User: The target is a PepSY domain-containing protein from Acidobacteriota: MSFNKDTAAKKAMEDLATRLGVDEGGIETRSVDEKDFPDMSLGAPAEGEMSASMISSGWVIKLGADGKGYEYRADKYQLRLVDFEGTNHVVVS

The starting nanobody is: EVQLVESGGGLVQPGGSLRLSCAASGFDFDDGIMSWVRQAPGKGLEWVAVIKLDTGDKDYVDSVKGRFTISRDNAKKSLYLQMNSLRAEDTAVYYCARNGYVFNPGDDDSFGVRGQGTLVTVSS

Predicted starting complex, target first:
Amino acid sequence: MSFNKDTAAKKAMEDLATRLGVDEGGIETRSVDEKDFPDMSLGAPAEGEMSASMISSGWVIKLGADGKGYEYRADKYQLRLVDFEGTNHVVVS
Amino acid sequence: EVQLVESGGGLVQPGGSLRLSCAASGFDFDDGIMSWVRQAPGKGLEWVAVIKLDTGDKDYVDSVKGRFTISRDNAKKSLYLQMNSLRAEDTAVYYCARNGYVFNPGDDDSFGVRGQGTLVTVSS
């Protein structure tokens, strides 16, 4: 699988809608910004993960739903949900 | 079916060199990330080197920098690890892996797709 900016953002909206039990129409894209992450876990390791330290270029995807903000991180290879209910989640890898 | 087959391991004296190969089949070998991971006797998995197949960008664990070189040949669907100045602590089974750049040592399924491994023994 290989993401670009648009496909990563679309997948993030789909994942968040599923997690919140709402239609995608209830999800707002607040921003999608390019970022160089410090490692291959995009600075958002899931519990117990180890990762290569290679810088990975990708996107920070900020979504809104019901007045709350949510952050996803993606590169070409993966999508992660950051600090959702206290933990990071690997959505696609 | 994705398959990875490692080869090139063997017995070598400290200071010696070996070149490991990994033959890949069953997937496009032109995009994604490949890695070498090793497991010393009685120890957990350790990430060694990673390469992005499309750009050639690569990185290494600090203990092997300057001694090991990861490379690939996309046309041959092959991954390589040139190991120079080998030390006793490099003794391990070496695996090539797809998506082995992030894994949970306590969960073998988090490692991704890998081969059977090739044993490298560095001993006097």

Every structure and binding effect discussed here is predicted by computation, not measured.

Numbering sequentially along each chain, what happens when the nanobody has glutamate in place of Asp31, tryptophan in place of Gly32 and threonine in place of Asp54?

Model: This variant is predicted to bind worse, so the starting design remains the baseline. Neither can be placed reliably on the target, leaving no contacts to explain these CDR1 and CDR2 mutations.

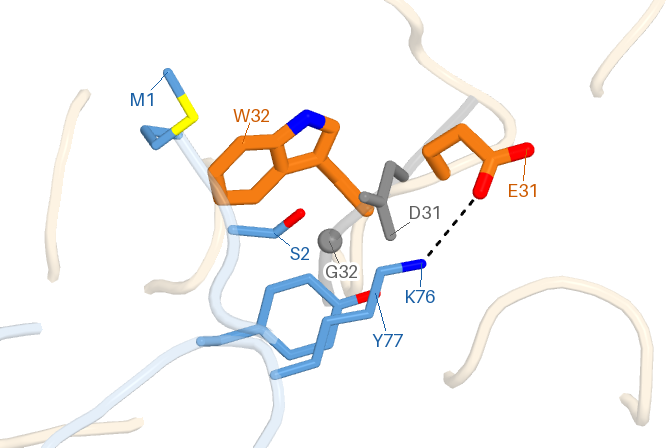
Glutamate in place of Asp31 and tryptophan in place of Gly32, with old side chains gray, new ones orange and target residues, including Lys76 and Tyr77, blue. Only one of the repeated predictions is pictured each time, with dashes for its possible hydrogen bonds; only those that persist from model to model count as bonds in the text.

User: What about tyrosine in place of Val50 and phenylalanine in place of Lys58?

Model: The pair is predicted to destabilize the complex and is dropped. CDR2 gains two aromatic rings, but where they would meet the target is uncertain.

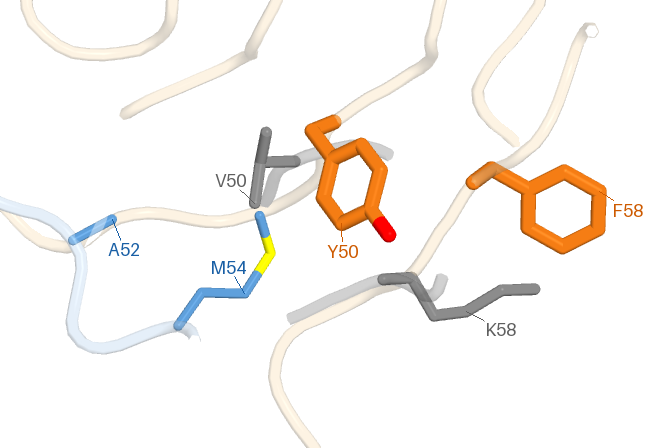
Binder mutations to Tyr50 and Phe58, with target Ala52 and Met54.

User: And leucine in place of Val50 with isoleucine in place of Asp59?

Model: Predicted binding is about the same, and the baseline stands. CDR2 becomes more hydrophobic and loses a negative charge, yet no clear binding mode emerges.

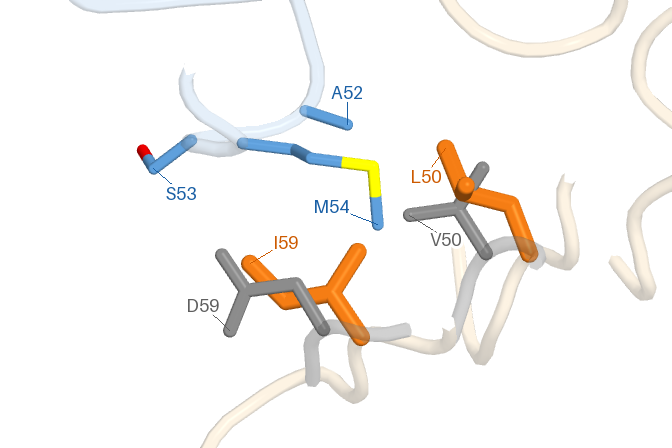
Binder mutations to Leu50 and Ile59, with target Ala52, Ser53 and Met54.

User: How about serine in place of Asp59 and tryptophan in place of Tyr101?

Model: The complex is predicted to be about as stable as before, so neither is kept. This variant does have a defined interface, though. In CDR2, Ser59 hydrogen-bonds to the backbone of target Ser53 and rests against target Met54. In CDR3, Trp101 lies against target Met40 and Tyr77, hydrogen-bonds to the Met40 backbone and pairs its own backbone with that of target Ala52. Plausible contacts alone evidently need not improve a design.

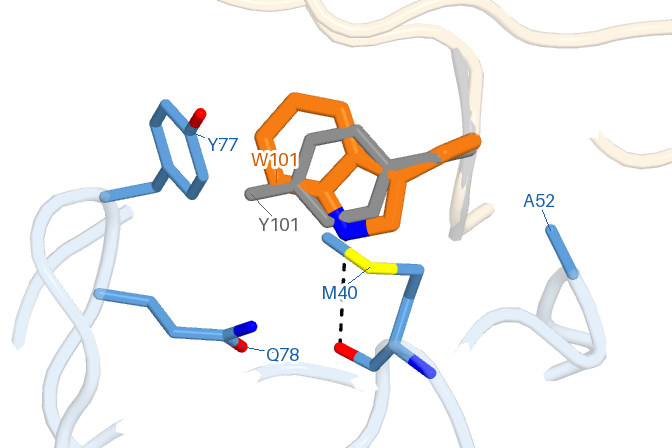
Tryptophan in place of Tyr101, with target Met40, Ala52, Tyr77 and Gln78.

User: What comes of histidine in place of Asp59 and isoleucine in place of Val102?

Model: Predicted binding is essentially unchanged, and the baseline stays. The nanobody's position is unresolved with or without these CDR2 and CDR3 mutations, so contacts cannot be compared.

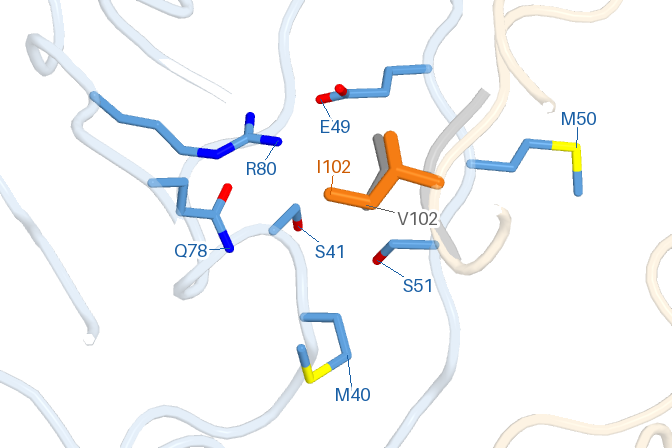
Isoleucine in place of Val102, with target residues including Met40, Glu49 and Arg80.

User: What about glutamine in place of Asp57, proline in place of Tyr101 and methionine in place of Phe103?

Model: This variant is predicted to bind far better and becomes the baseline. An uncertain placement gives way to a defined one. Gln57 in CDR2 lies against target Met54 and hydrogen-bonds to the backbone of target Ile55. In CDR3, Pro101 nestles against target Tyr77, Gln78 and Ser93, while Met103 forms a backbone-to-backbone hydrogen bond with target Met50.

Proline may stiffen the loop in a useful shape, and glutamine reaches farther than aspartate and can donate a hydrogen bond. The mutations arrive together, however, so none can claim the gain alone.

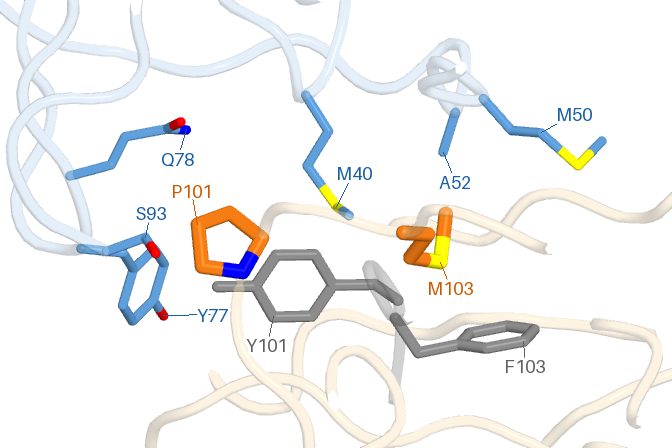
Binder mutations to Pro101 and Met103 in superimposed designs, with target residues including Met50, Tyr77, Gln78 and Ser93.

User: From there, what do glutamine in place of Val50 and asparagine in place of Gly100 do?

Model: They are predicted to destabilize the complex greatly and are discarded. In the baseline, Val50 sits against target Met54, and Gly100 in CDR3 just grazes target Met40. The variant has no dependable placement. Larger, polar amides may be a poor match for these methionines.

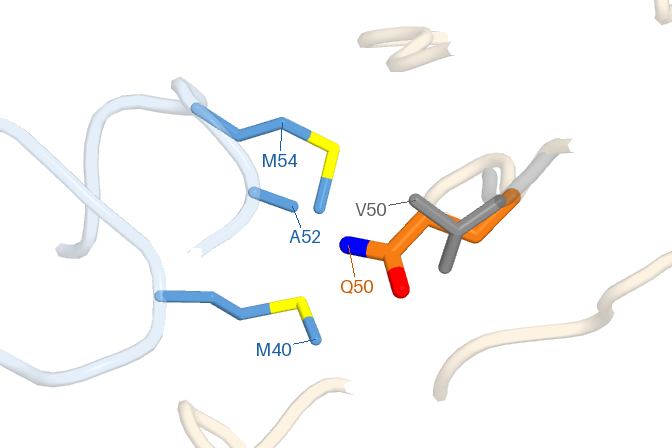
Glutamine in place of Val50 in superimposed designs, with target Met40, Ala52 and Met54.

User: And tyrosine in place of Gly32 with histidine in place of Asn104?

Model: That variant is predicted to bind much worse, so the baseline holds. Gly32 only brushes target Tyr77, as Asn104 in CDR3 does target Glu47, Gly48 and Glu49. Such light contact might suggest spare room, but with both rings added the binding mode becomes unclear, perhaps through crowding.

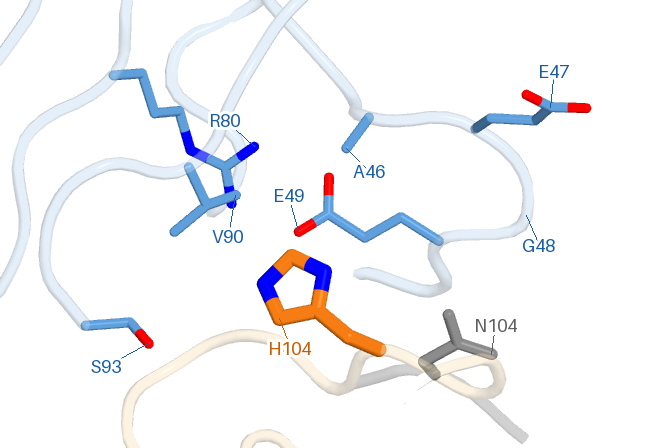
Histidine in place of Asn104, with target residues including Glu47, Gly48 and Glu49.

User: What about glutamate in place of Asp59 and leucine in place of Met103?

Model: The nanobody is predicted to bind far worse, and neither is kept. Asp59 touches target Ser53 and hydrogen-bonds to its backbone, while Met103 pairs backbones with target Met50. No reliable interface remains afterward. Both mutations are conservative, but a longer acid or a branched side chain could upset the geometry of those bonds.

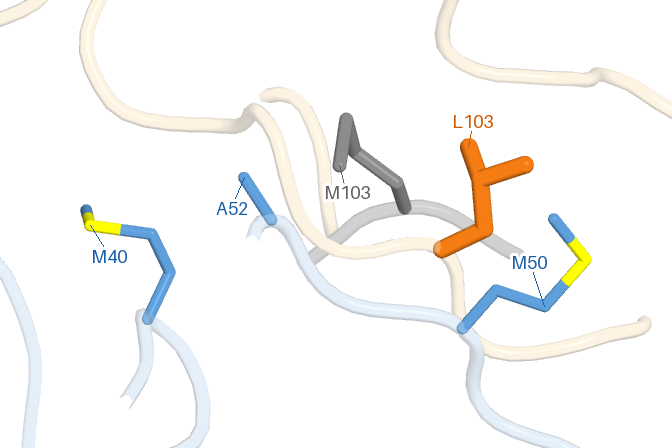
Leucine in place of Met103, with target Met40, Met50 and Ala52.

User: How do threonine in place of Ile33 and tryptophan in place of Gln57 fare?

Model: Together they are predicted to destabilize the complex severely, leaving the baseline as it is. Ile33 in CDR1 leans on target Met40 and Tyr77, and Gln57 engages target Met54 and Ile55. The variant cannot be positioned with confidence. Threonine offers less hydrophobic surface, and tryptophan may be unable to reproduce glutamine's hydrogen bond.

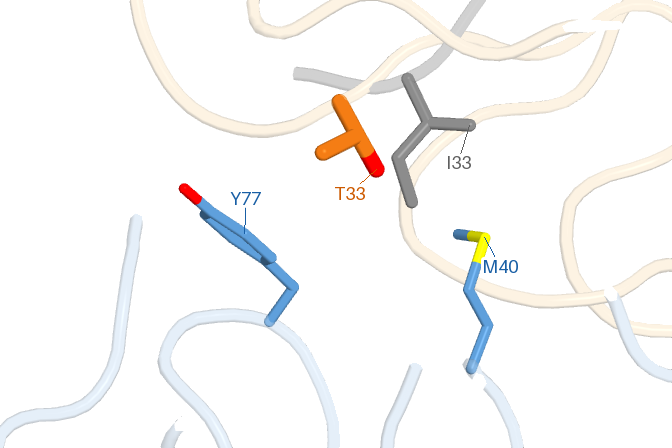
Threonine in place of Ile33, with target Met40 and Tyr77.

User: What happens with lysine in place of Asp54 and methionine in place of Pro101?

Model: This variant is predicted to bind much worse and is set aside. Asp54 forms a salt bridge with target Lys76, and Pro101 fits against target Tyr77, Gln78 and Ser93. The new contacts are uncertain, but lysine could repel target Lys76, and methionine removes proline's restraint on the loop.

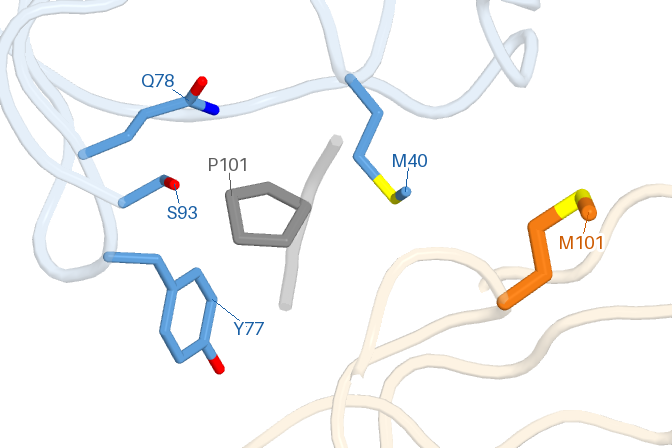
Methionine in place of Pro101 in superimposed designs, with target Met40, Tyr77, Gln78 and Ser93.

User: And tryptophan in place of both Ile33 and Met103?

Model: The complex is predicted to be strongly destabilized, so both are dropped. Ile33's contacts with target Met40 and Tyr77, and Met103's bond to target Met50, give way to an unresolved interface. Tryptophan may be too bulky at either site or both.

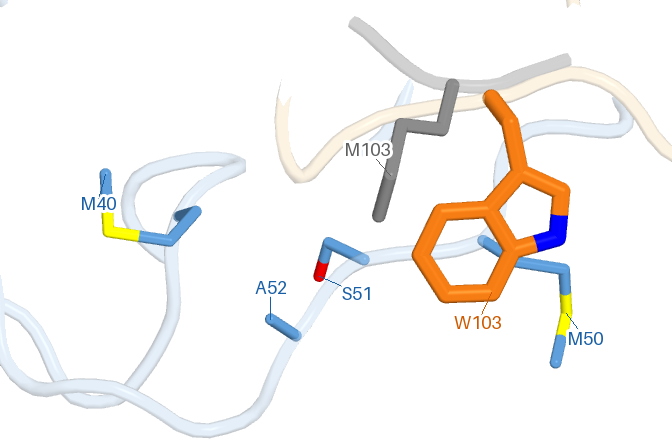
Tryptophan in place of Met103, with target Met40, Met50, Ser51 and Ala52.

User: What about serine in place of Asp31 and glutamine in place of Gly32?

Model: With these, the nanobody is predicted to bind far worse, and the baseline stays. Asp31 makes a salt bridge with target Lys76 and a hydrogen bond to target Tyr77, which Gly32 skims. The variant finds no clear position. Serine cannot supply the charge, and glutamine may crowd the loop.

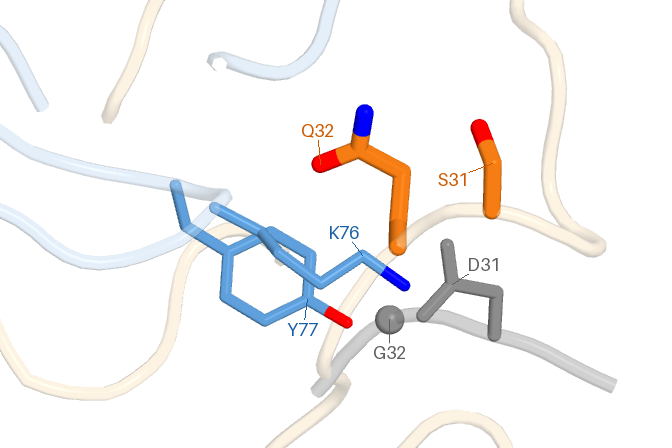
Binder mutations to Ser31 and Gln32, with target Lys76 and Tyr77.

User: How about aspartate in place of Gln57, lysine in place of Pro101 and phenylalanine in place of Met103?

Model: This combination is predicted to destabilize the complex greatly and is not adopted. The hydrogen bonds to target Ile55 and Met50 and the packing around target Tyr77 can no longer be assigned. Two mutations restore starting residues, so lysine at binder position 101 apparently cannot stand in for the glutamine, proline and methionine together.

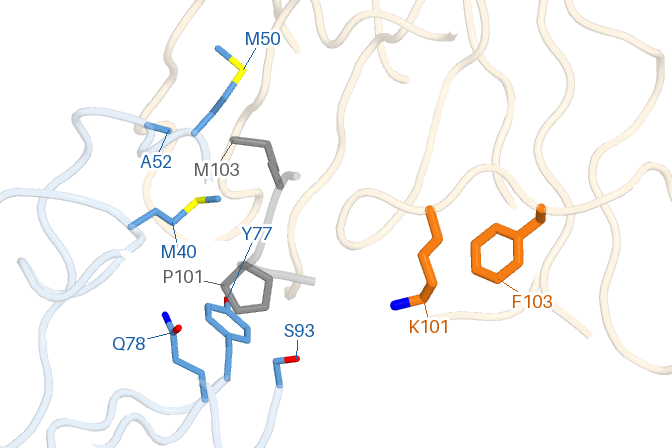
Binder mutations to Lys101 and Phe103 in superimposed designs, with target residues including Met50, Tyr77 and Gln78.

User: What do serine in place of Asp31 and arginine in place of Gly32 give?

Model: They give a variant predicted to bind much worse, which is discarded. Its placement is uncertain, but it lacks the acid that engages target Lys76 and Tyr77, and arginine could bring both bulk and a repelling charge near that lysine.

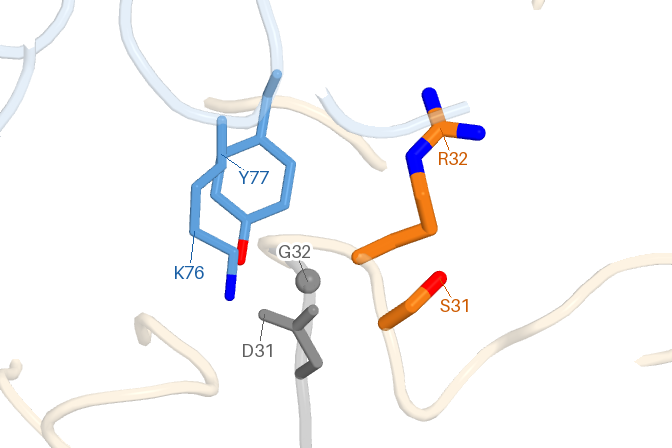
Binder mutations to Ser31 and Arg32, with target Lys76 and Tyr77.

User: And leucine in place of Gly32 with arginine in place of Gln57?

Model: The pair is predicted to destabilize the complex sharply, so the baseline holds. Gly32's light touch on target Tyr77 and Gln57's hold on target Met54 and Ile55 have no reliable counterparts in the variant. Leucine may not fit where glycine does, or arginine may be too long to keep the hydrogen bond.

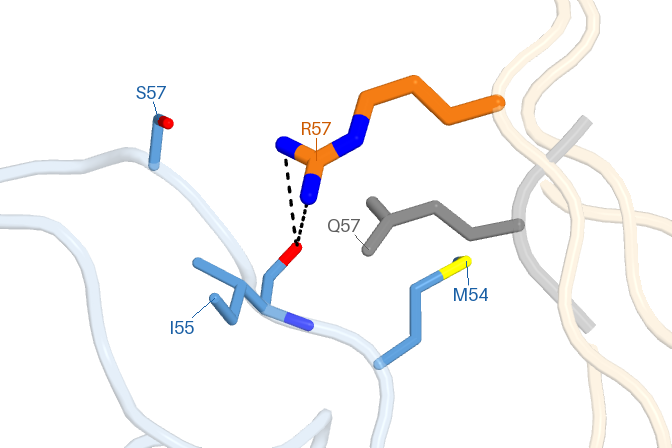
Arginine in place of Gln57, with target Met54, Ile55 and Ser57.

User: What about glutamate in place of Asp54 and isoleucine in place of Asn104?

Model: This variant is predicted to bind far better and takes over as the baseline. Glu54 preserves the salt bridge with target Lys76. Where Asn104 only grazes the target loop, Ile104 settles against its Gly48 and Glu49. Elsewhere, binder Trp47 gains a hydrogen bond to the backbone of target Met50, while binder Lys52 loses one to the backbone of target Ile55.

Even an acidic loop offers packing surface along its backbone and side-chain carbons, which may suit isoleucine. The longer acid could also contribute, and the two effects cannot be separated.

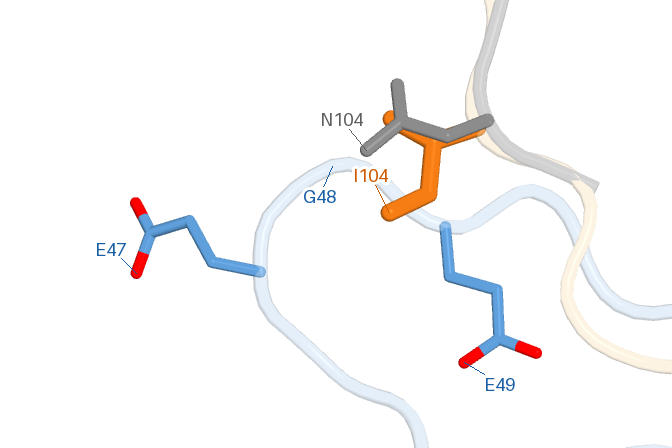
Isoleucine in place of Asn104, with target Glu47, Gly48 and Glu49.

User: How do phenylalanine in place of Ile33 and threonine in place of Ile51 fare?

Model: They are predicted to stabilize the complex, and both join the baseline. Phe33 keeps isoleucine's contacts with target Met40 and Tyr77 and also reaches target Met54. Position 51 in CDR2 makes no lasting target contact before or after.

Target Tyr77 gains hydrogen bonds with binder Glu54 and the backbone of binder Gly32, and binder Gln57 now rests against target Ile55. In exchange, binder Trp47 loses its hydrogen bond to target Met50, and binder Lys52 loses its packing with target Met40 and hydrogen bond to target Ser56. A flat ring plausibly suits this methionine-rich patch, although Thr51 could be acting indirectly.

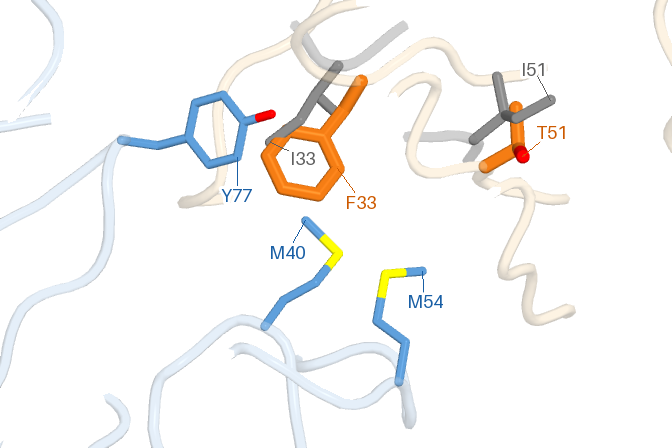
Binder mutations to Phe33 and Thr51, with target Met40, Met54 and Tyr77.

User: Which design comes out best overall?

Model: The current baseline, which is predicted to bind far better than the start and has a confidently modelled interface. It carries Phe33, Thr51, Glu54, Gln57, Pro101, Met103 and Ile104.

Its sequence is: EVQLVESGGGLVQPGGSLRLSCAASGFDFDDGFMSWVRQAPGKGLEWVAVTKLETGQKDYVDSVKGRFTISRDNAKKSLYLQMNSLRAEDTAVYYCARNGPVMIPGDDDSFGVRGQGTLVTVSS

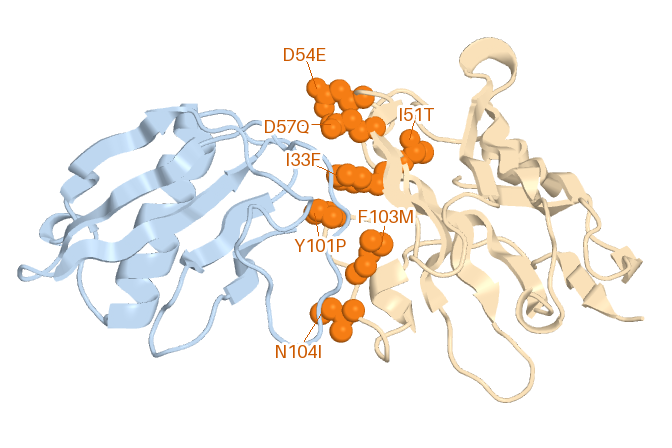
The whole final complex, with the target pale blue, the binder pale orange and side chains that differ from the start as orange spheres.

User: What does this target want from a binder?

Model: The predictions favor hydrophobic cover for target Met40, Met54 and Tyr77. Binder Phe33 spans that patch, supported by Val50, Lys52, Met103 and the compact Pro101. Nonpolar residues extend the interface: binder Val102 and Ile104 meet target Glu49, while Pro105 and framework Trp47 meet target Met50.

Around this core, they favor acids at binder positions 31 and 54, near target Lys76 and Tyr77. In the final design both hydrogen-bond to the tyrosine, and Asp31 supplies the salt bridge. They also favor polar side chains that reach the target backbone, as binder Gln57 does at Ile55 and binder Asp59 at Ser53.

Because every variant combines mutations, the cautions are inferences. The predictions favor keeping binder positions 32 and 100 as glycine, and avoiding loss of either acid, glutamine at 50, threonine or tryptophan at 33, tryptophan or arginine at 57, and long, flexible side chains in place of Pro101.